A nanobody against a Brevibacillus phage ABA sandwich protein

Our target was a phage ABA sandwich domain-containing protein from Brevibacillus, or possibly just one domain of it.

The target sequence: MTEQQIIETLATKVMGWEQKNLPNNDAGLPYYAEYWVNDEGLKIKPVNFWNPFHSLTDAFQVVDKLLGHFYLFELMSNEDGWIATFKLVDGNFIYPKEWEGAGETREQAICNAAMKVVALKKEDSNVKF

The binder was a nanobody of 124 residues, starting from this sequence: DVQLVESGGGLVHPGGSLRLSCAASGRPLSKYDVGWFRQAPGKDREFVAAIRSFLDPTYYADSVQGRFTISRDNDKNSVYLQMNSLKPEDTAVYYCAAVEKSYRLSSEEKYDYWGRGTQVTVSS

This is the structural model for those sequences.
Amino acid sequence: MTEQQIIETLATKVMGWEQKNLPNNDAGLPYYAEYWVNDEGLKIKPVNFWNPFHSLTDAFQVVDKLLGHFYLFELMSNEDGWIATFKLVDGNFIYPKEWEGAGETREQAICNAAMKVVALKKEDSNVKF
Amino acid sequence: DVQLVESGGGLVHPGGSLRLSCAASGRPLSKYDVGWFRQAPGKDREFVAAIRSFLDPTYYADSVQGRFTISRDNDKNSVYLQMNSLKPEDTAVYYCAAVEKSYRLSSEEKYDYWGRGTQVTVSS
């Protein structure tokens, strides 16, 4: 899976954004550009300005979105880089669902973990229900 | 306000299958976490299964894990409970319930909207 595919998947599947061609009115010379737009129609930013794979700020927007839906988040270092983990718990369940991603950077680990959260067949077979 | 109507209950032999439906009207069910609960005669109502609105993670009570499957079809504004390998102890009135957002989906007091229930009877 390419870096660009990861970025687009996280934008659409986690952030709930849609790509639209819209006018840019900022610089006094209007032109059309590709924007991420939220579900309320609000223009968020140009598509190429959002990159959670190489921006820790952008990666933490993904974290914050999942936190708002009751995922817990852990980030740890080891000798090979970083491990990010998302957990989805309900206080009455014994075996929380967990998704783990590794990367050389924090943002790469976060993206790799979040990609596991959005995978349709990633009910982890090691997690007991 | 969202209104919920369960259907698909009935009489089935042990080992059989049923599919329950929870149809919503008034508001899109896609914005709600949905749970199924059941109540057998003389017993407390108990959690069966739930599905969240965000990314559709699913939860099951231990007693139904591996036999029941909850799913969502936003185009039909409905949630389903596929019940396989049914046992006499699954006999109950089954209720669907909805809430916009809750940390704990297994707790019935967290749900704002309830259907009237549908009877499932598993008997020889």
């Amino acid at each position: 899976m390419t870096e660009q595919q990861i970025i687009e998947t996280l934008a659409t599947k986690v952030m709930g954004w849609e790509q639209k061609n819209l006018p840019n009115n900022d610089a006094g010379l209007p032109y059309y550009a590709e924007y991420w737009v939220n579900d309320e129609g609000l223009k968020i930013k140009p598509v190429n300005f959002w990159n959670p794979f190489h921006s820790l700020t952008d990666a933490f927007q993904v974290v914050d979105k999942l936190l708002g839906h009751f995922y817990l988040f852990e980030l740890m270092s080891n000798e090979d880089g970083w491990i990010a983990t998302f957990k989805l718990v309900d206080g009455n369940f014994i075996y929380p669902k967990e998704w783990e991603g590794a990367g050389e950077t924090r943002e790469q680990a976060i993206c790799n973990a979040a990609m596991k959260v959005v995978a349709l067949k990633k009910e982890d077979s090691n997690v007991k229900f | 306000d969202v209104q919920l109507v369960e259907s698909g209950g009935g009489l089935v032999h042990p080992g059989g299958s049923l599919r329950l439906s929870c149809a919503a009207s008034g508001r899109p069910l896609s914005k709600y976490d949905v749970g199924w609960f059941r109540q057998a005669p003389g017993k407390d109502r108990e959690f069966v299964a739930a599905i969240r609105s965000f990314l559709d993670p699913t939860y099951y009570a231990d007693s139904v894990q591996g036999r029941f499957t909850i799913s969502r079809d936003n185009d039909k504004n409905s949630v389903y409970l596929q019940m396989n390998s049914l046992k006499p102890e699954d006999t109950a009135v089954y209720y669907c319930a909805a809430v916009e957002k809750s940390y704990r989906l297994s707790s019935e007091e967290k749900y704002d909207y309830w259907g009237r229930g549908t009877q499932v009877t598993v008997s020889s």

Residues are numbered sequentially along each chain, without an antibody numbering scheme. Every structure and binding effect here came from computation, and none was measured.

The site on the target included helical residues V14, K65, L66 and H69, neighbouring F70 and Y71, a stretch from L88 to F93, and K97. The starting nanobody met the helical part with CDR2, while CDR3 reached F70 and the loop around N92.

We began with F54→W + L55→I + Y103→D, the first two in CDR2 and the last in CDR3. The predicted verdict was greatly reduced binding. Binder F54 had nestled among target V14, K65, L66, H69 and Y71, while L55 had touched target V118 and Y103 had rested on target F70. The variant could not be placed reliably on the target. A bulkier ring or a charge beside F70 might have been responsible, but the replacements could not be separated.

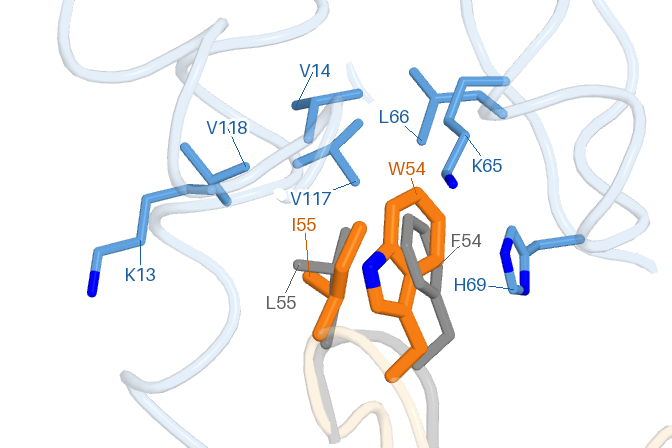
F54→W and L55→I near target V14, K65, L66, H69 and V118, with old side chains in gray, new ones in orange and target residues in blue. Throughout, dashed lines are the polar contacts of just the one model drawn; a bond that most other predictions lack is treated as absent in the text.

The second round tried L105→P in CDR3. This variant was predicted to be about as able to bind as the starting design. The leucine's backbone had hydrogen-bonded to target D90, whereas proline, which lacks an amide hydrogen, simply lay against it. Binder R52 gained a hydrogen bond to the backbone of target H69, perhaps offsetting the loss. We kept leucine.

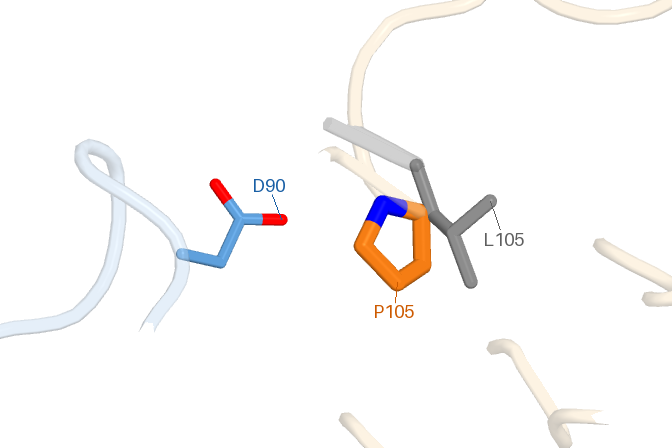
L105→P beside target D90.

Next came F54→N + R104→Q + S106→N, spanning CDR2 and CDR3. With these, the binder was expected to bind far less avidly. Besides the aromatic contacts of F54, the replacements affected R104, which had only grazed target D90 and N92, and S106, which had hydrogen-bonded to target N92 and touched F93. No dependable complex emerged, so this round could not single out a cause.

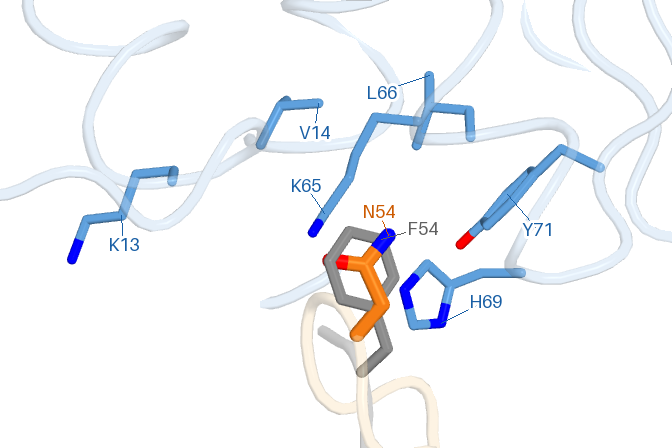
F54→N among target K13, V14, K65, L66, H69 and Y71.

Round four made Y103→I in CDR3. The change was roughly neutral for predicted binding. Isoleucine leaned on target F70 as tyrosine had, suggesting that this contact needed a hydrophobic surface more than a ring. The starting sequence remained the best design so far.

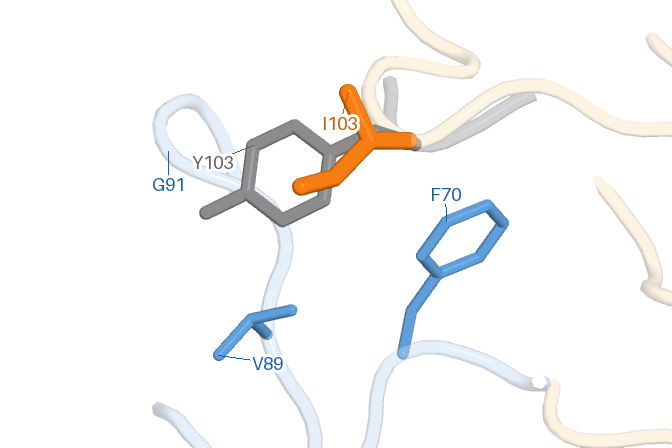
Y103→I near target F70, V89 and G91.

Round five took F54→N on its own. Per the model, it probably lowered affinity sharply. The phenyl ring had fitted among target V14, L66, Y71, H69 and K65, and with asparagine there was no trustworthy binding arrangement. A small polar amide presumably could not fill that largely nonpolar hollow. This replacement alone was therefore enough to produce a drop like that in round three.

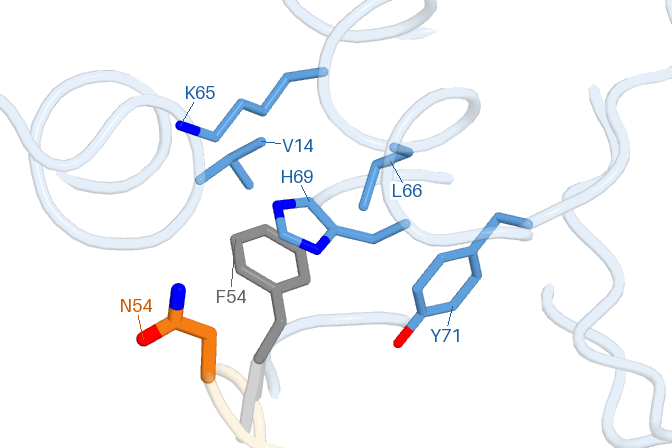
F54→N, superimposed on the earlier design's pose, with target V14, K65, L66, H69 and Y71.

Staying in CDR2, we came to P57→L. The computed verdict was reduced binding. Proline had sat against target L88, but leucine only brushed L88 and Y71, and binder F54 lost contact with target K65. Proline's ring restricts the backbone, so it may have been holding the loop in a shape that seated F54.

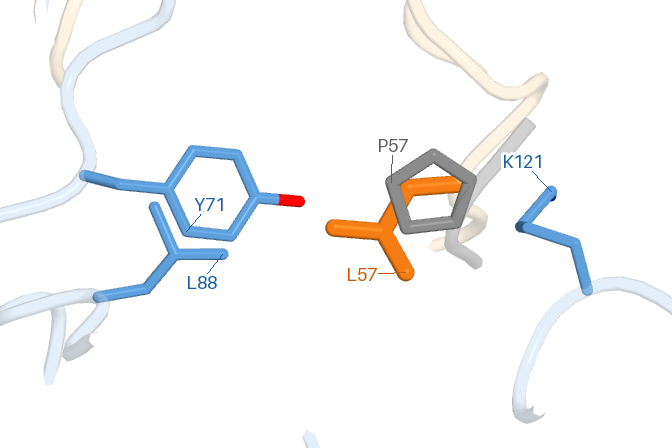
P57→L near target Y71, L88 and K121.

Round seven was S106→G in CDR3. The variant was predicted to be far better able to bind the target. Serine had touched target N92 and F93 and hydrogen-bonded to N92, and glycine kept a bond to N92 through its backbone. Its neighbours gained more. Binder Y103 now met target D90 and formed a backbone-to-backbone hydrogen bond with G91, and binder R104 also bonded to the G91 backbone, although Y59 lost touch with target L88. Removing the side chain probably let CDR3 settle closer along the target's loop. This became the best design so far, and we carried G106 forward.

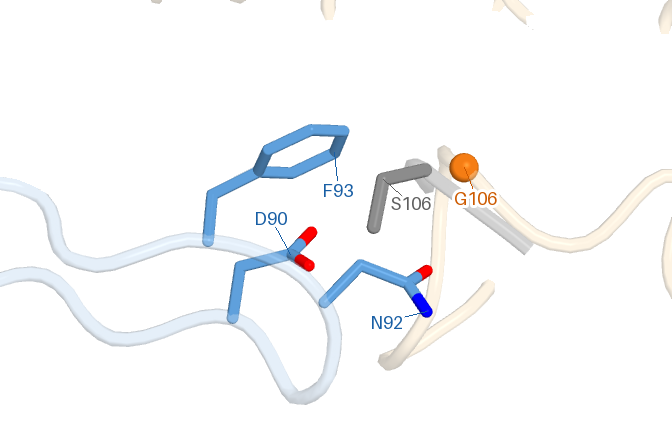
S106→G beside target D90, N92 and F93.

On that background came Y103→F. With it, the binder was expected to bind much as before. Phenylalanine kept the contacts with target F70, V89, D90 and G91, including the backbone bond to G91, so the hydroxyl seemed dispensable. Binder T58 and Y59 picked up contacts with target K97 without a clear benefit, and we left tyrosine in place.

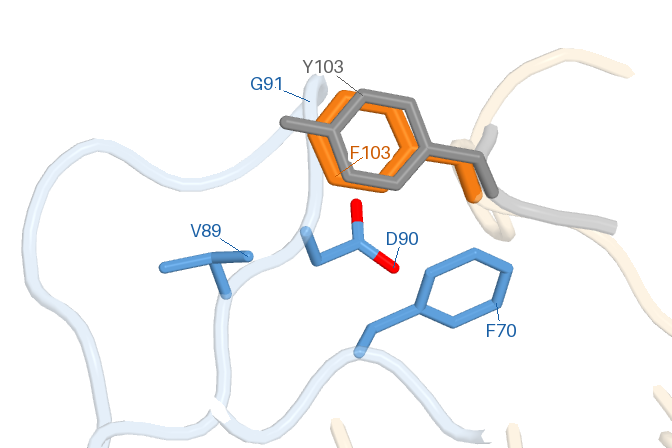
Y103→F against target F70, V89, D90 and G91.

Round nine returned to CDR2 with P57→I. The change badly hurt predicted binding. Isoleucine still reached target L88, yet binder F54 again lost target K65, and binder S107 lost its backbone hydrogen bond to target N92. Since both aliphatic replacements had disturbed contacts elsewhere, proline's value probably lay in shaping the loop.

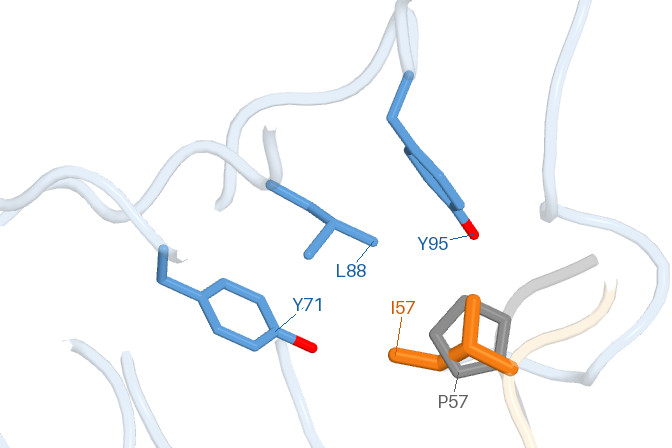
P57→I near target Y71, L88 and Y95.

Round ten combined R52→P + F54→Y + L55→Q, all in CDR2. Per the model, these probably cut affinity steeply. In the best design so far, binder R52 lay against target F70 and formed a salt bridge with D90, F54 filled its hollow, and L55 touched target V118 and K121. The variant had no convincing position on the target. Proline could not make that salt bridge, and the other replacements added polarity at largely nonpolar contacts, but their individual effects remained unknown.

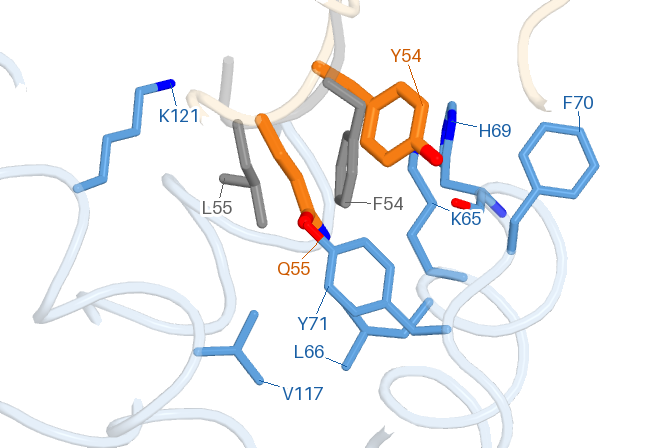
F54→Y and L55→Q, superimposed on the earlier design's pose, near target K65, L66, H69, Y71, V117 and K121.

Then came E100→K, a charge reversal in CDR3. The predicted verdict was essentially unchanged binding. Neither glutamate nor lysine made lasting contact with the target, which probably explained why the charge mattered so little. We kept glutamate.

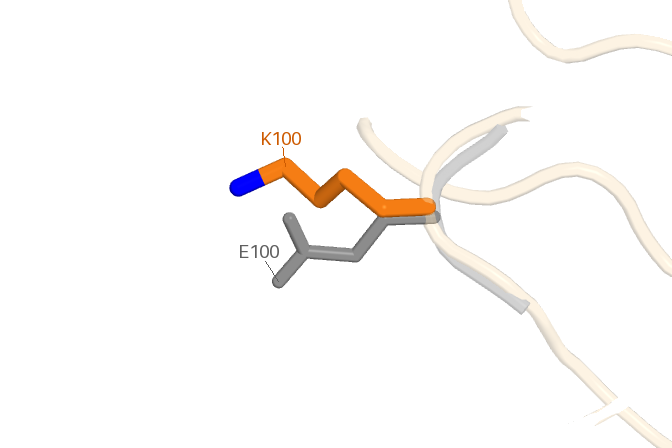
E100→K, with no target residue close enough to be drawn.

Round twelve tried G106→W in CDR3. This variant was predicted to be far less able to bind. Where glycine had made a backbone hydrogen bond to target N92, tryptophan pressed against D90, G91 and N92, and the binder shifted. Binder Y59 regained target L88, but Y103 lost both its D90 contact and its backbone bond to G91, and K31 in CDR1 lost a salt bridge with target D39. The large ring apparently propped the loops apart, undoing what glycine had allowed.

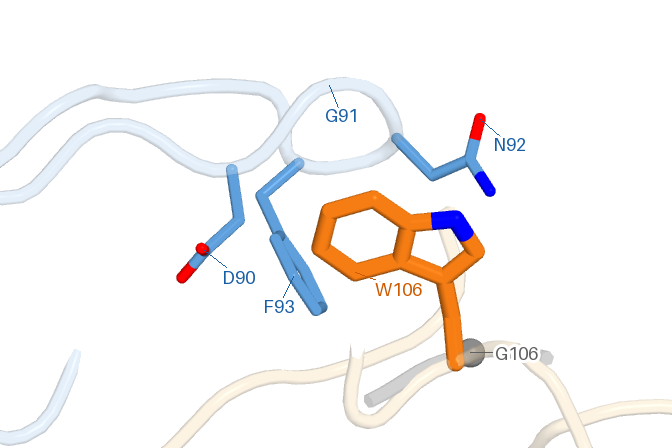
G106→W beside target D90, G91, N92 and F93.

Round thirteen brought R52→F + K101→L + G106→S, across CDR2 and CDR3. With these, the binder was expected to bind much less avidly. The replacements removed the charge that paired binder R52 with target D90, the amine that linked binder K101 to the backbone of target G68, and the glycine next to target N92. No reliable complex was found. Serine at 106 had already fared worse than glycine, but the cost of the other two replacements could not be isolated.

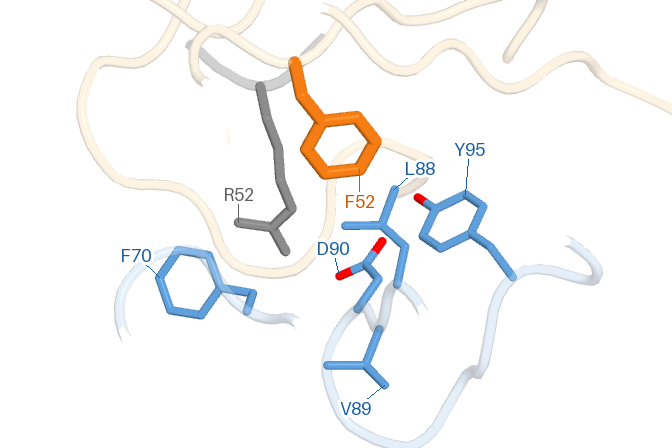
R52→F near target F70, L88, V89, D90 and Y95.

Round fourteen made Y103→F + R104→K + L105→V, side by side in CDR3. Together they helped predicted binding. F103 kept tyrosine's contacts, and V105 kept leucine's backbone hydrogen bonds to target D90 and N92. K104 still lay against target G91 and N92, though without arginine's hydrogen bond to G91. In CDR2, binder P57, T58 and Y59 gained contacts with target K97. Similar K97 contacts had appeared with Y103→F alone, which was neutral, so the contacts did not fully explain the gain. We carried all three replacements forward as the best design so far.

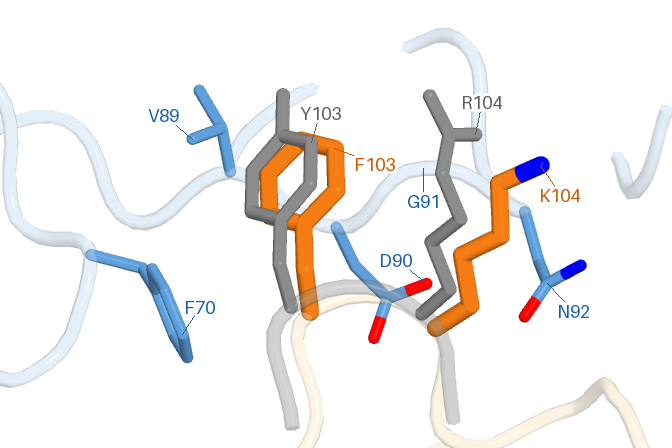
Y103→F and R104→K along target F70, V89, D90, G91 and N92.

Round fifteen tried F54→R + T58→R in CDR2 + S102→T in CDR3. Per the model, the combination probably lowered affinity greatly. Binder F54 had occupied its hollow, T58 had made a backbone hydrogen bond to target K97, and S102 had only skimmed target F70. The variant could not be positioned with any certainty. Positive charges near target K65 and K97 could have been unfavourable, though neither arginine was tried alone.

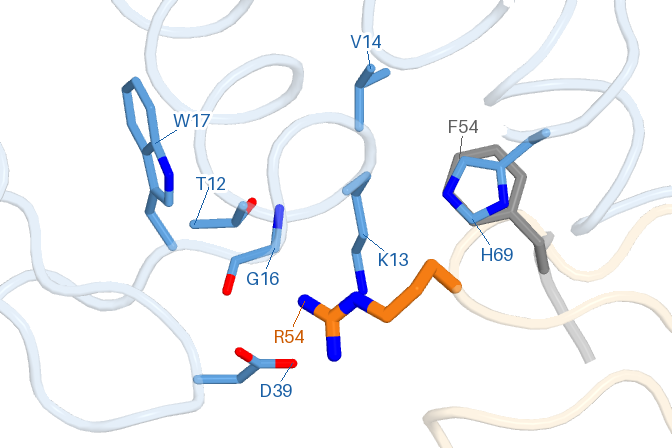
F54→R with target T12, K13, V14, G16, W17, D39 and H69.

The best design overall came from round fourteen and carried Y103→F + R104→K + L105→V + S106→G. It was predicted to bind far better than the starting nanobody, with a confidently modelled interface.

Its sequence: DVQLVESGGGLVHPGGSLRLSCAASGRPLSKYDVGWFRQAPGKDREFVAAIRSFLDPTYYADSVQGRFTISRDNDKNSVYLQMNSLKPEDTAVYYCAAVEKSFKVGSEEKYDYWGRGTQVTVSS

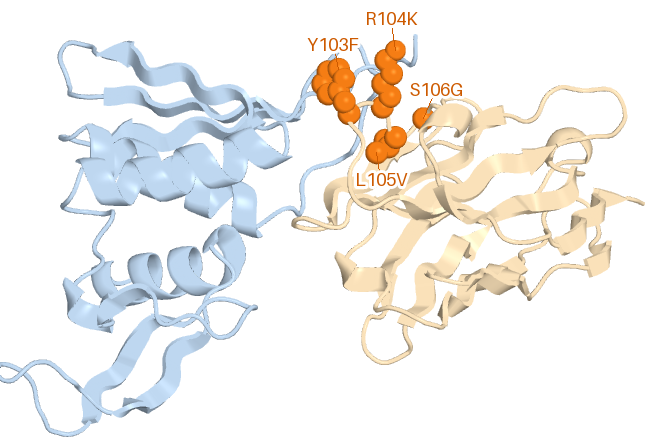
The final complex, with the target in pale blue, the binder in pale orange and the side chains that differ from the start as orange spheres.

So what did this target want? In CDR2, the predictions favored phenylalanine at binder position 54, set among target V14, K65, L66, H69 and Y71, and proline at 57 against L88. In CDR3, they favored glycine at 106, which seemed to let binder residues 103 to 107 lie along target D90 to N92 and bond largely through the backbone. Position 103 accepted each hydrophobic side chain tried against target F70, while lysine at 104 and valine at 105 were favored as a set with F103. Position 100 tolerated either charge.

Around this core, the best design retained the salt bridges from binder R52 to target D90 and from K31 to D39, the hydrogen bond from K101 to target G68, and the contacts of F47 and Y59 with target F93, although none was tested alone. The predictions argued against a small polar residue at 54, leucine or isoleucine at 57, and bulk at 106, and no combination that replaced F54 fared well.